Side-chain swaps in a minibinder against a SpoVG family protein

Target, a SpoVG family protein from candidate-phyla bacteria, or possibly one domain of it: MISYISEIQIIPVKPKAGIIAFASFVLNKDLFLGSIAVVTRPTGGFRLLYPTHKSGTKNFSIYHPINKKCAQEIENVIIKKFEEVMTHDRYSCYDPS

Starting binder, a helical design of 89 residues: SAREVLEAQYNEASRFLEAKSPRLARRFPHAFQEAVLFEDSPDDLMRALVNIVAQFGETTTDRSISPEELRALTARLREERREFRRRNQ

Computed backbone of the complex, before any changes:
Amino acid sequence: MISYISEIQIIPVKPKAGIIAFASFVLNKDLFLGSIAVVTRPTGGFRLLYPTHKSGTKNFSIYHPINKKCAQEIENVIIKKFEEVMTHDRYSCYDPS
Amino acid sequence: SAREVLEAQYNEASRFLEAKSPRLARRFPHAFQEAVLFEDSPDDLMRALVNIVAQFGETTTDRSISPEELRALTARLREERREFRRRNQ
């Protein structure tokens, strides 16, 4: 059974270190998952970075999908929402000045 | 000042959400903090704040607050930001 993903939120930010937005969503109407970075790829397109905790020189995952189908579904819905947020008048993404 | 206007908008949104949706009231500061970490312009932070509230109005399933109420708050915050920008040309 594929996970139910809802209440997706996108927070566009000034680009820094490849990060251009943060995402969050609710999983199965039960679990809020936040602090997901939307990152540009050198070859075009976007990818997700799940949150990590830095300890010394190593980064440790706080959480991440454990199968490819789940990971792809989360990425697909988040990137779709990201694109909607960046182009939708209601969110004031366009600034003519 | 720009930071005073931003703080007033944050407090307005926060008080509104606390009164109507404890669930969204908890989510709001976490979403806003992500913008704070990357943006330092008060105007860009006002834009982020408006976008966060607007998205709540489009995606929430919380029955204690109507999408219409959230859209009205969004519209007010947008107008306040426009007025601030006009005054500071």

The site lies mostly on the target's strands and neighbouring loops. From binder helix 2, Arg23 and Arg27 pair with target Glu7, Glu34 hydrogen-bonds to target Ser35, and Phe38 rests on a patch formed by target Val13, Lys16, Ile19 and Phe22. From helix 3, Ile52 and Gln55 meet the target strand running from Gln9 to Ile11, while Glu58 pairs with target Lys81.

All structures and binding outcomes here are predictions from modelling, not measurements. Each trial starts from the best design so far and is compared with it. Target residues are marked as such, and all others belong to the binder.

Trial 1. What happens with p.Arg27Met in helix 2 and p.Arg85Asp in helix 4?

Result: The modelled interaction gets weaker, and neither swap is kept. Arg27 forms a salt bridge with target Glu7 and hydrogen bonds to that residue's backbone and to target Ser24. Methionine lies against target Val26 and Phe32 but cannot replace these polar links. Their loss probably outweighs gains elsewhere, including a salt bridge from Asp44 to target Lys14. Position 85 gives up only a faint contact with target Ser97.

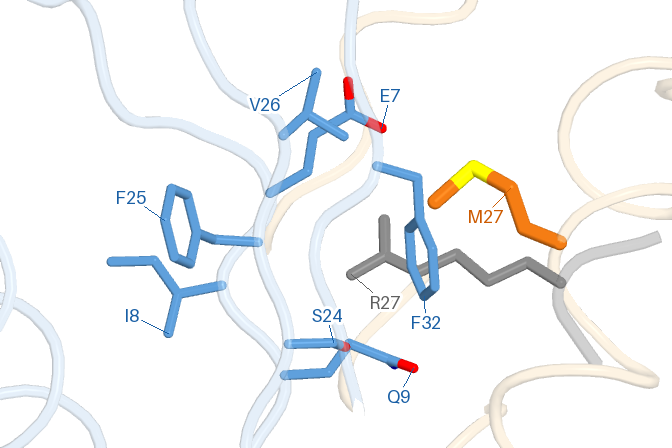
The p.Arg27Met swap, with the old side chain gray, the new one orange, and target residues including Glu7, Ser24, Val26 and Phe32 blue. Throughout, dashed lines are the polar contacts of just the one model drawn; only those that persist from model to model count as bonds in the text.

Trial 2. How does the design respond to p.Glu34Ser in helix 2 and p.Asp40Val in the following loop?

Result: The pair is predicted to impair binding and is dropped. Glu34 leans on target Phe22 and hydrogen-bonds to target Ser35, whereas Asp40 only grazes target Lys14. Serine may be too short to stand in for glutamate, but the variant cannot be placed reliably, so its contacts are unknown.

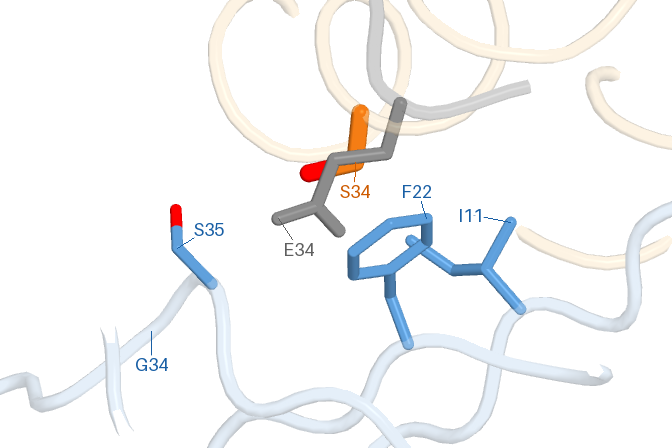
The p.Glu34Ser swap beside target Phe22, Gly34 and Ser35.

Trial 3. What do p.Gln55Arg and p.Phe56Met do in helix 3?

Result: They are predicted to destabilize the complex greatly and are discarded. Both original residues rest against target Gln9, and Gln55 also hydrogen-bonds to the backbone of target Ile10. A longer, charged arginine may fit poorly along this strand, though no dependable bound structure emerges to test that idea.

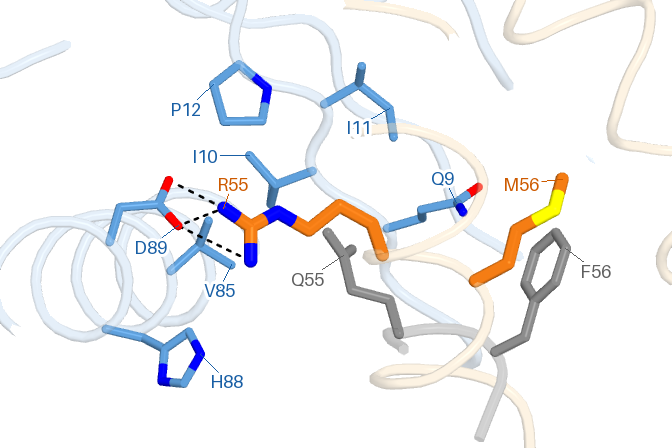
The p.Gln55Arg and p.Phe56Met swaps near target Gln9, Ile10 and Val85.

Trial 4. What follows from p.Arg23Val in helix 2 with p.Glu58Arg in helix 3?

Result: The modelled interface deteriorates sharply, so the original residues stay. Valine cannot keep the salt bridge from Arg23 to target Glu7, and Arg58 puts a positive charge where glutamate paired with target Lys81. Lost attraction and added repulsion are plausible causes, although the variant's placement is uncertain.

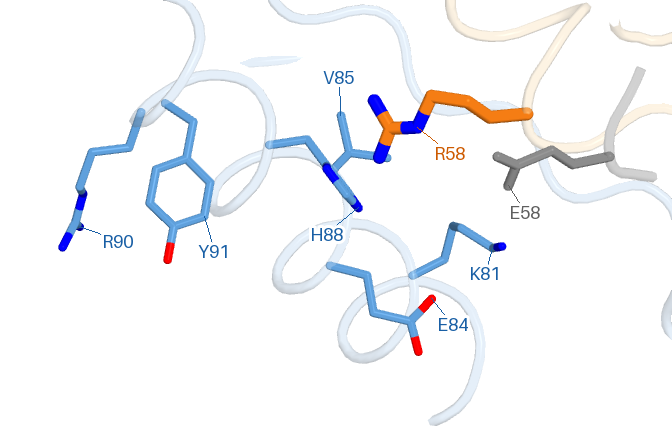
The p.Glu58Arg swap with target Lys81, Glu84 and Val85.

Trial 5. How do p.Leu37Phe in helix 2 and p.Arg47Gln in helix 3 fare?

Result: These swaps are predicted to impair binding and are left behind. Leu37 only brushes target Lys16, as Arg47 does target Asp95. One swap adds bulk and the other removes a charge, but with no trustworthy arrangement for the variant, these marginal contacts do not explain the loss.

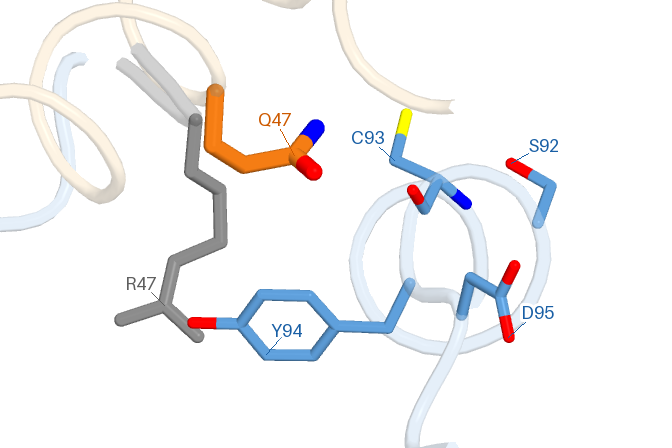
The p.Arg47Gln swap beside target Cys93, Tyr94 and Asp95.

Trial 6. What is the effect of p.Asn51Asp and p.Phe56Tyr, both in helix 3?

Result: The modelled interaction gets much weaker, and the pair is rejected. Asn51 lightly touches target Tyr91, and Phe56 sits against target Gln9. The new negative charge or hydroxyl could be costly to bury without a partner, but this is conjecture because the variant has no clear binding position.

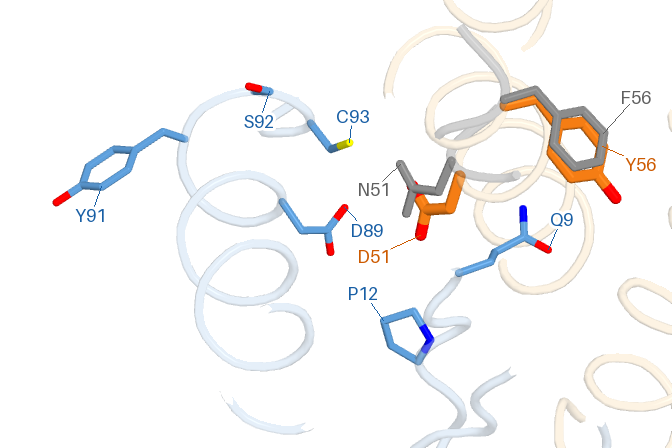
The p.Asn51Asp and p.Phe56Tyr swaps near target Gln9, Asp89 and Tyr91.

Trial 7. What happens with p.Ala31Gly alone, in helix 2?

Result: The swap is predicted to stabilize the complex, and Gly31 joins the best design so far. Alanine skims target Gln9 and Ile11, and glycine skims only the latter. Glycine usually costs helix stability, but removing the methyl group may let this helix settle more comfortably against the strand. No new contact accounts for the gain.

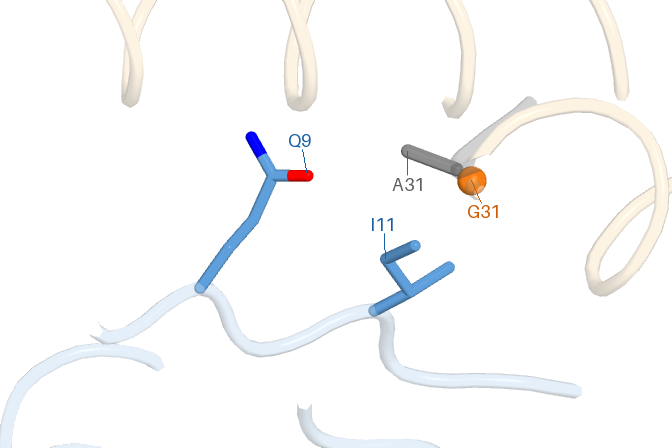
The p.Ala31Gly swap opposite target Gln9 and Ile11.

Trial 8. What does the loop swap p.Asp40Glu do?

Result: Predicted binding is about the same, so Asp40 stays. In the Gly31 design, Asp40 forms a salt bridge with target Lys14. The longer glutamate hardly reaches that lysine, and Arg47 loses contact with target Tyr94, which suggests that neither interaction contributes much.

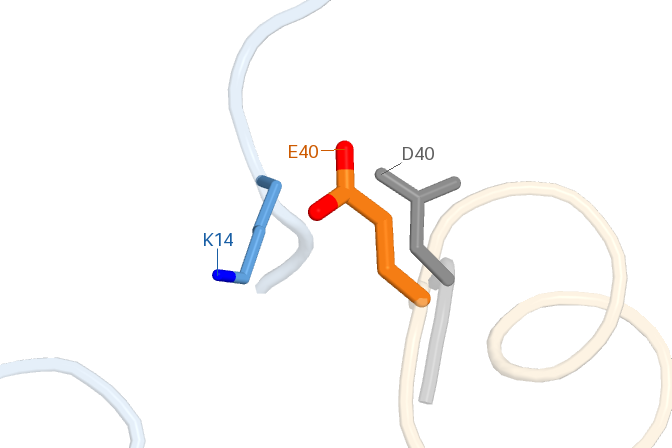
The p.Asp40Glu swap next to target Lys14.

Trial 9. How does helix 2 take p.Glu34Leu with p.Phe38Met?

Result: The modelled interface deteriorates, and the pair is set aside. Leucine still touches target Phe22, but its side chain cannot hydrogen-bond to target Ser35. Met38 covers target Val13, Lys16 and Phe22 while missing target Ile19. The binder also shifts, parting His30 from target Gly34 and Ile52 from target Ile11, and a new salt bridge from Arg47 to target Asp89 apparently fails to compensate. The lost hydrogen bonds are a plausible cause, though neither swap is tested alone.

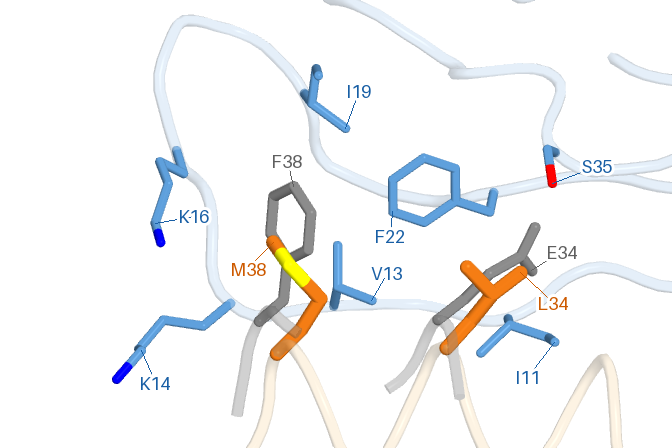
The p.Phe38Met and p.Glu34Leu swaps with target Val13, Ile19, Phe22 and Ser35.

Trial 10. What about p.Phe38Tyr by itself?

Result: The modelled interaction is essentially unchanged, and the swap is not adopted. Tyrosine keeps an aromatic ring against target Val13, Lys16 and Phe22 but loses target Ile19, while Arg47 leaves target Tyr94. The patch seems to tolerate a hydroxyl without rewarding it.

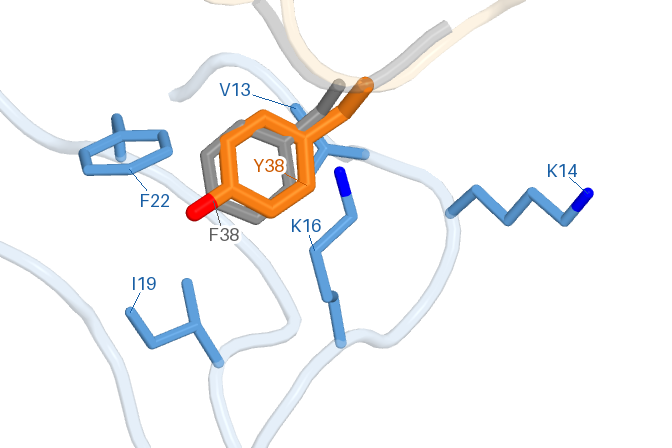
The p.Phe38Tyr swap among target Val13, Lys16, Ile19 and Phe22.

Trial 11. What comes of p.Glu39Gly in the loop and p.Ile52Tyr in helix 3?

Result: The combination is predicted to impair binding severely and is dropped. Glycine loses the hydrogen bond from Glu39 to the backbone of target Lys14. Tyr52 touches target Gln9 and Ile11, but its backbone no longer bonds to the former. Hydrogen bonds from Asn51 to target Ile10 and from Thr61 to target Glu7 also vanish, although Arg27 gains one to target Gln9. The large ring may disturb the fit along the strand, and glycine may loosen the loop.

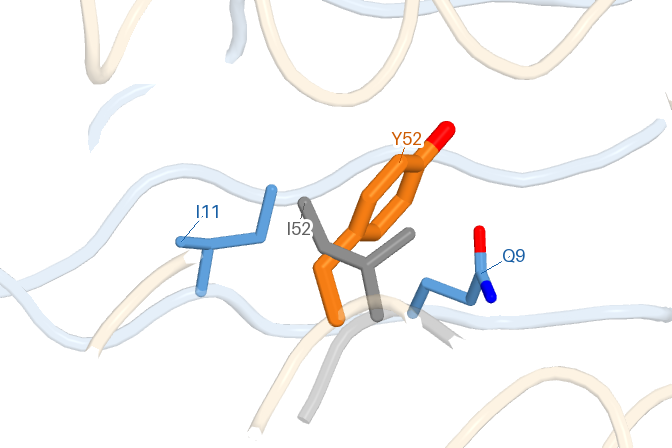
The p.Ile52Tyr swap against target Gln9 and Ile11.

Trial 12. How do p.Val50Gln and p.Gln55Asn in helix 3 affect the complex?

Result: They are predicted to destabilize it greatly, and neither is retained. Val50 offers target Cys93 a nonpolar surface, which glutamine would make polar. Asparagine keeps the amide of Gln55 but is one carbon shorter, perhaps too short to reach the backbone of target Ile10. The variant's position is too uncertain to confirm either idea.

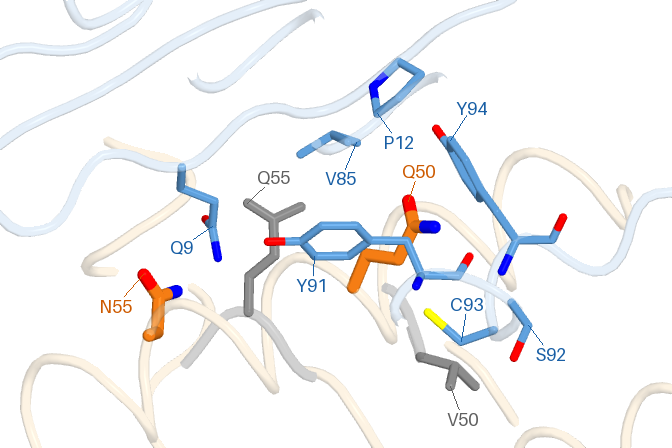
The p.Gln55Asn and p.Val50Gln variant laid onto the earlier design's pose, near target Gln9, Pro12 and Cys93.

Trial 13. What happens with p.Glu34Gln and p.Phe38His in helix 2?

Result: Predicted binding holds roughly level, and the best design so far stands. Gln34 keeps the contact with target Phe22 and hydrogen-bonds to target Ser35, though no longer to its backbone. The smaller His38 ring still meets target Val13 and Phe22, while Arg47 loses target Tyr94. Position 34 may therefore need reach and hydrogen bonding more than charge.

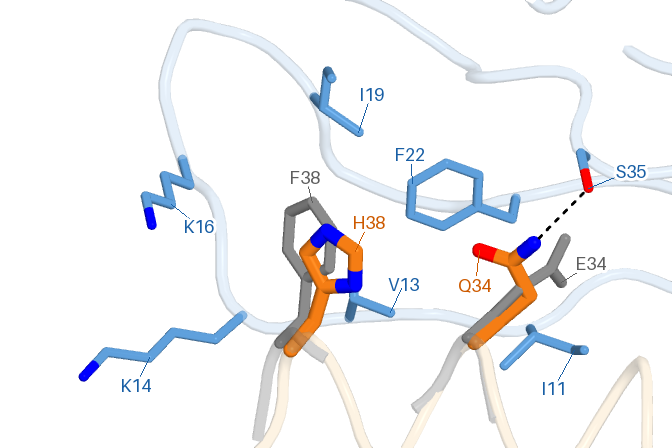
The p.Phe38His and p.Glu34Gln swaps beside target Val13, Phe22 and Ser35.

Trial 14. What do p.Val36Ala in helix 2 and p.Glu39Gln in the loop do together?

Result: The modelled interface improves, and both swaps are carried forward. Position 36 has no lasting target contact before or after. Position 39 sheds its charge and trades a hydrogen bond to the backbone of target Lys14 for packing against target Val13, while Leu37 reaches target Phe22. Closer seating on this nonpolar patch may help, but neither swap can be credited alone.

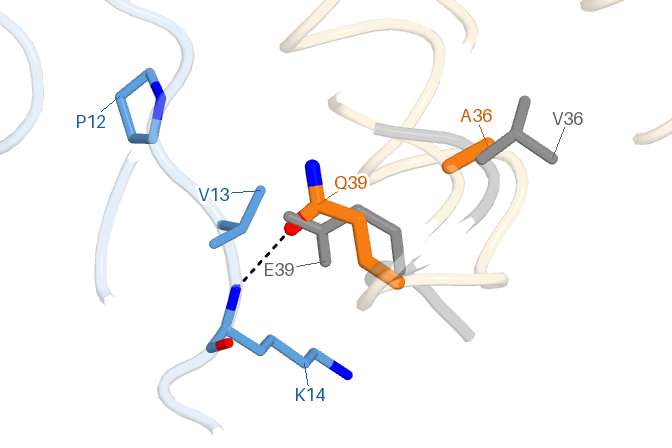
The p.Glu39Gln and p.Val36Ala swaps with target Pro12, Val13 and Lys14.

Trial 15. How does the design respond to p.Ile52Thr in helix 3 and p.Thr61Gln in the next loop?

Result: The modelled interaction gets far weaker, so both are discarded. Thr52 preserves the backbone hydrogen bond to target Gln9, but the smaller, more polar side chain loses its packing against target Ile11. Gln61 exchanges a hydrogen bond to target Glu7 for glancing contacts. Asn51 also releases target Ile10, and Leu37 leaves target Phe22. Lost nonpolar cover on the strand probably contributes, and position 61 may share the blame.

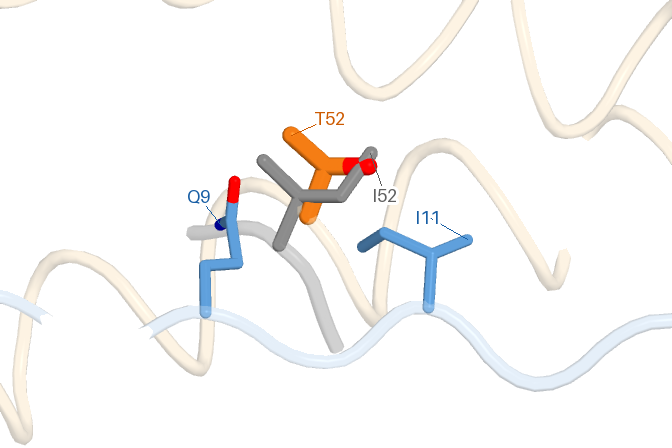
The p.Ile52Thr swap facing target Gln9 and Ile11.

Trial 16. What is the effect of p.Arg27Gln in helix 2 with p.Arg82Gln in helix 4?

Result: The pair is predicted to destabilize the complex and is not kept. Gln27 stays against target Phe32 but loses the polar links to target Glu7 and Ser24, and His30 leaves target Gly34. Gln82 rests on target Pro96, whereas arginine only grazed target Asp95. Together with trial 1, this suggests that position 27 needs arginine's charge and hydrogen-bond donors.

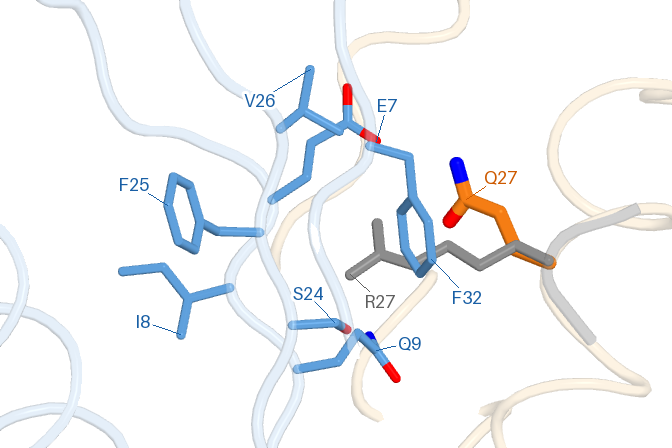
The p.Arg27Gln swap near target Glu7, Ser24 and Phe32.

Trial 17. What follows from p.Asn51Gln in helix 3 and p.Arg85Leu in helix 4?

Result: The modelled interface deteriorates, and the original residues remain. Gln51 lies against target Pro12 instead of bonding to the backbone of target Ile10, perhaps because the extra carbon misplaces its amide. Leu85 drops faint contacts with target Asp95 and Ser97. Elsewhere, Gln39 gains a hydrogen bond to the backbone of target Pro12, while Leu37 loses target Phe22.

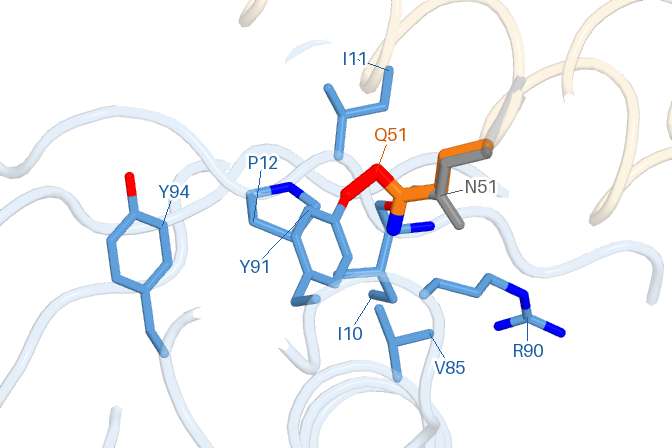
The p.Asn51Gln swap beside target Ile10, Pro12 and Tyr91.

Trial 18. How do p.Pro29Ala and p.Phe38Met in helix 2 fare?

Result: The modelled interaction gets stronger, and both swaps are kept. Met38 covers target Val13, Lys16, Ile19 and Phe22, as phenylalanine did. His30 gains packing against target Ser35, although Leu37 leaves target Phe22 and Phe56 leaves target Gln9. Neither residue at position 29 steadily touches the target, but replacing proline may make the helix more regular. Met38 also appeared in trial 9, where predicted binding fell, so it may depend on its neighbours or simply be tolerated.

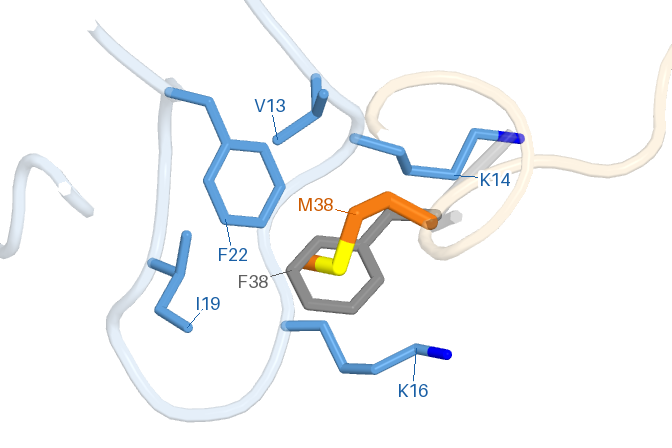
The p.Phe38Met swap among target Val13, Lys16, Ile19 and Phe22.

The best design overall combines p.Pro29Ala, p.Ala31Gly, p.Val36Ala, p.Phe38Met and p.Glu39Gln, which together are predicted to improve binding greatly over the start.

Final binder: SAREVLEAQYNEASRFLEAKSPRLARRFAHGFQEAALMQDSPDDLMRALVNIVAQFGETTTDRSISPEELRALTARLREERREFRRRNQ

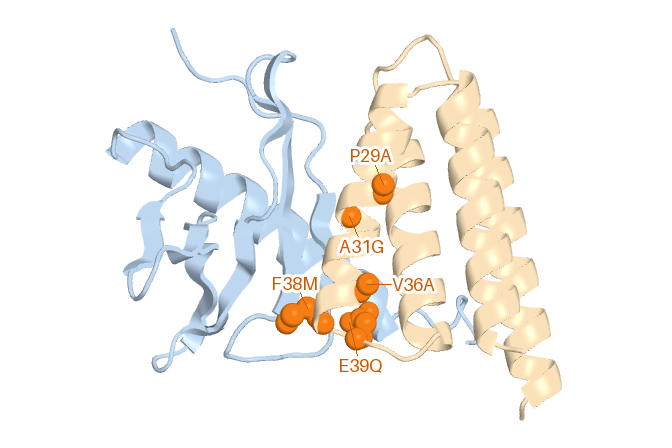
The whole final complex, with the target pale blue, the binder pale orange and side chains that differ from the start as orange spheres.

Against this target, the predictions favor a binder that preserves its polar anchors: arginine at 27 for target Glu7 and Ser24, and a long hydrogen-bonding side chain at 34 for target Ser35. Along the target strand from Gln9 to Ile11, they favor the amides of Asn51 and Gln55 at their present lengths, with branched, nonpolar Ile52 between them. Positive Arg23 and negative Glu58 complement target Glu7 and Lys81. Most of these preferences are inferred from paired swaps.

The predictions allow more freedom at position 38, where a ring or, in a suitable setting, methionine can cover target Val13 and Phe22. They also favor glycine at 31 and, in the combinations tried, alanine at 29 and 36 and neutral glutamine at 39. The changes to avoid are removing or reversing the anchoring charges, putting a short or nonpolar residue at 34, resizing or charging the strand-facing amides, and making position 52 bulky or polar.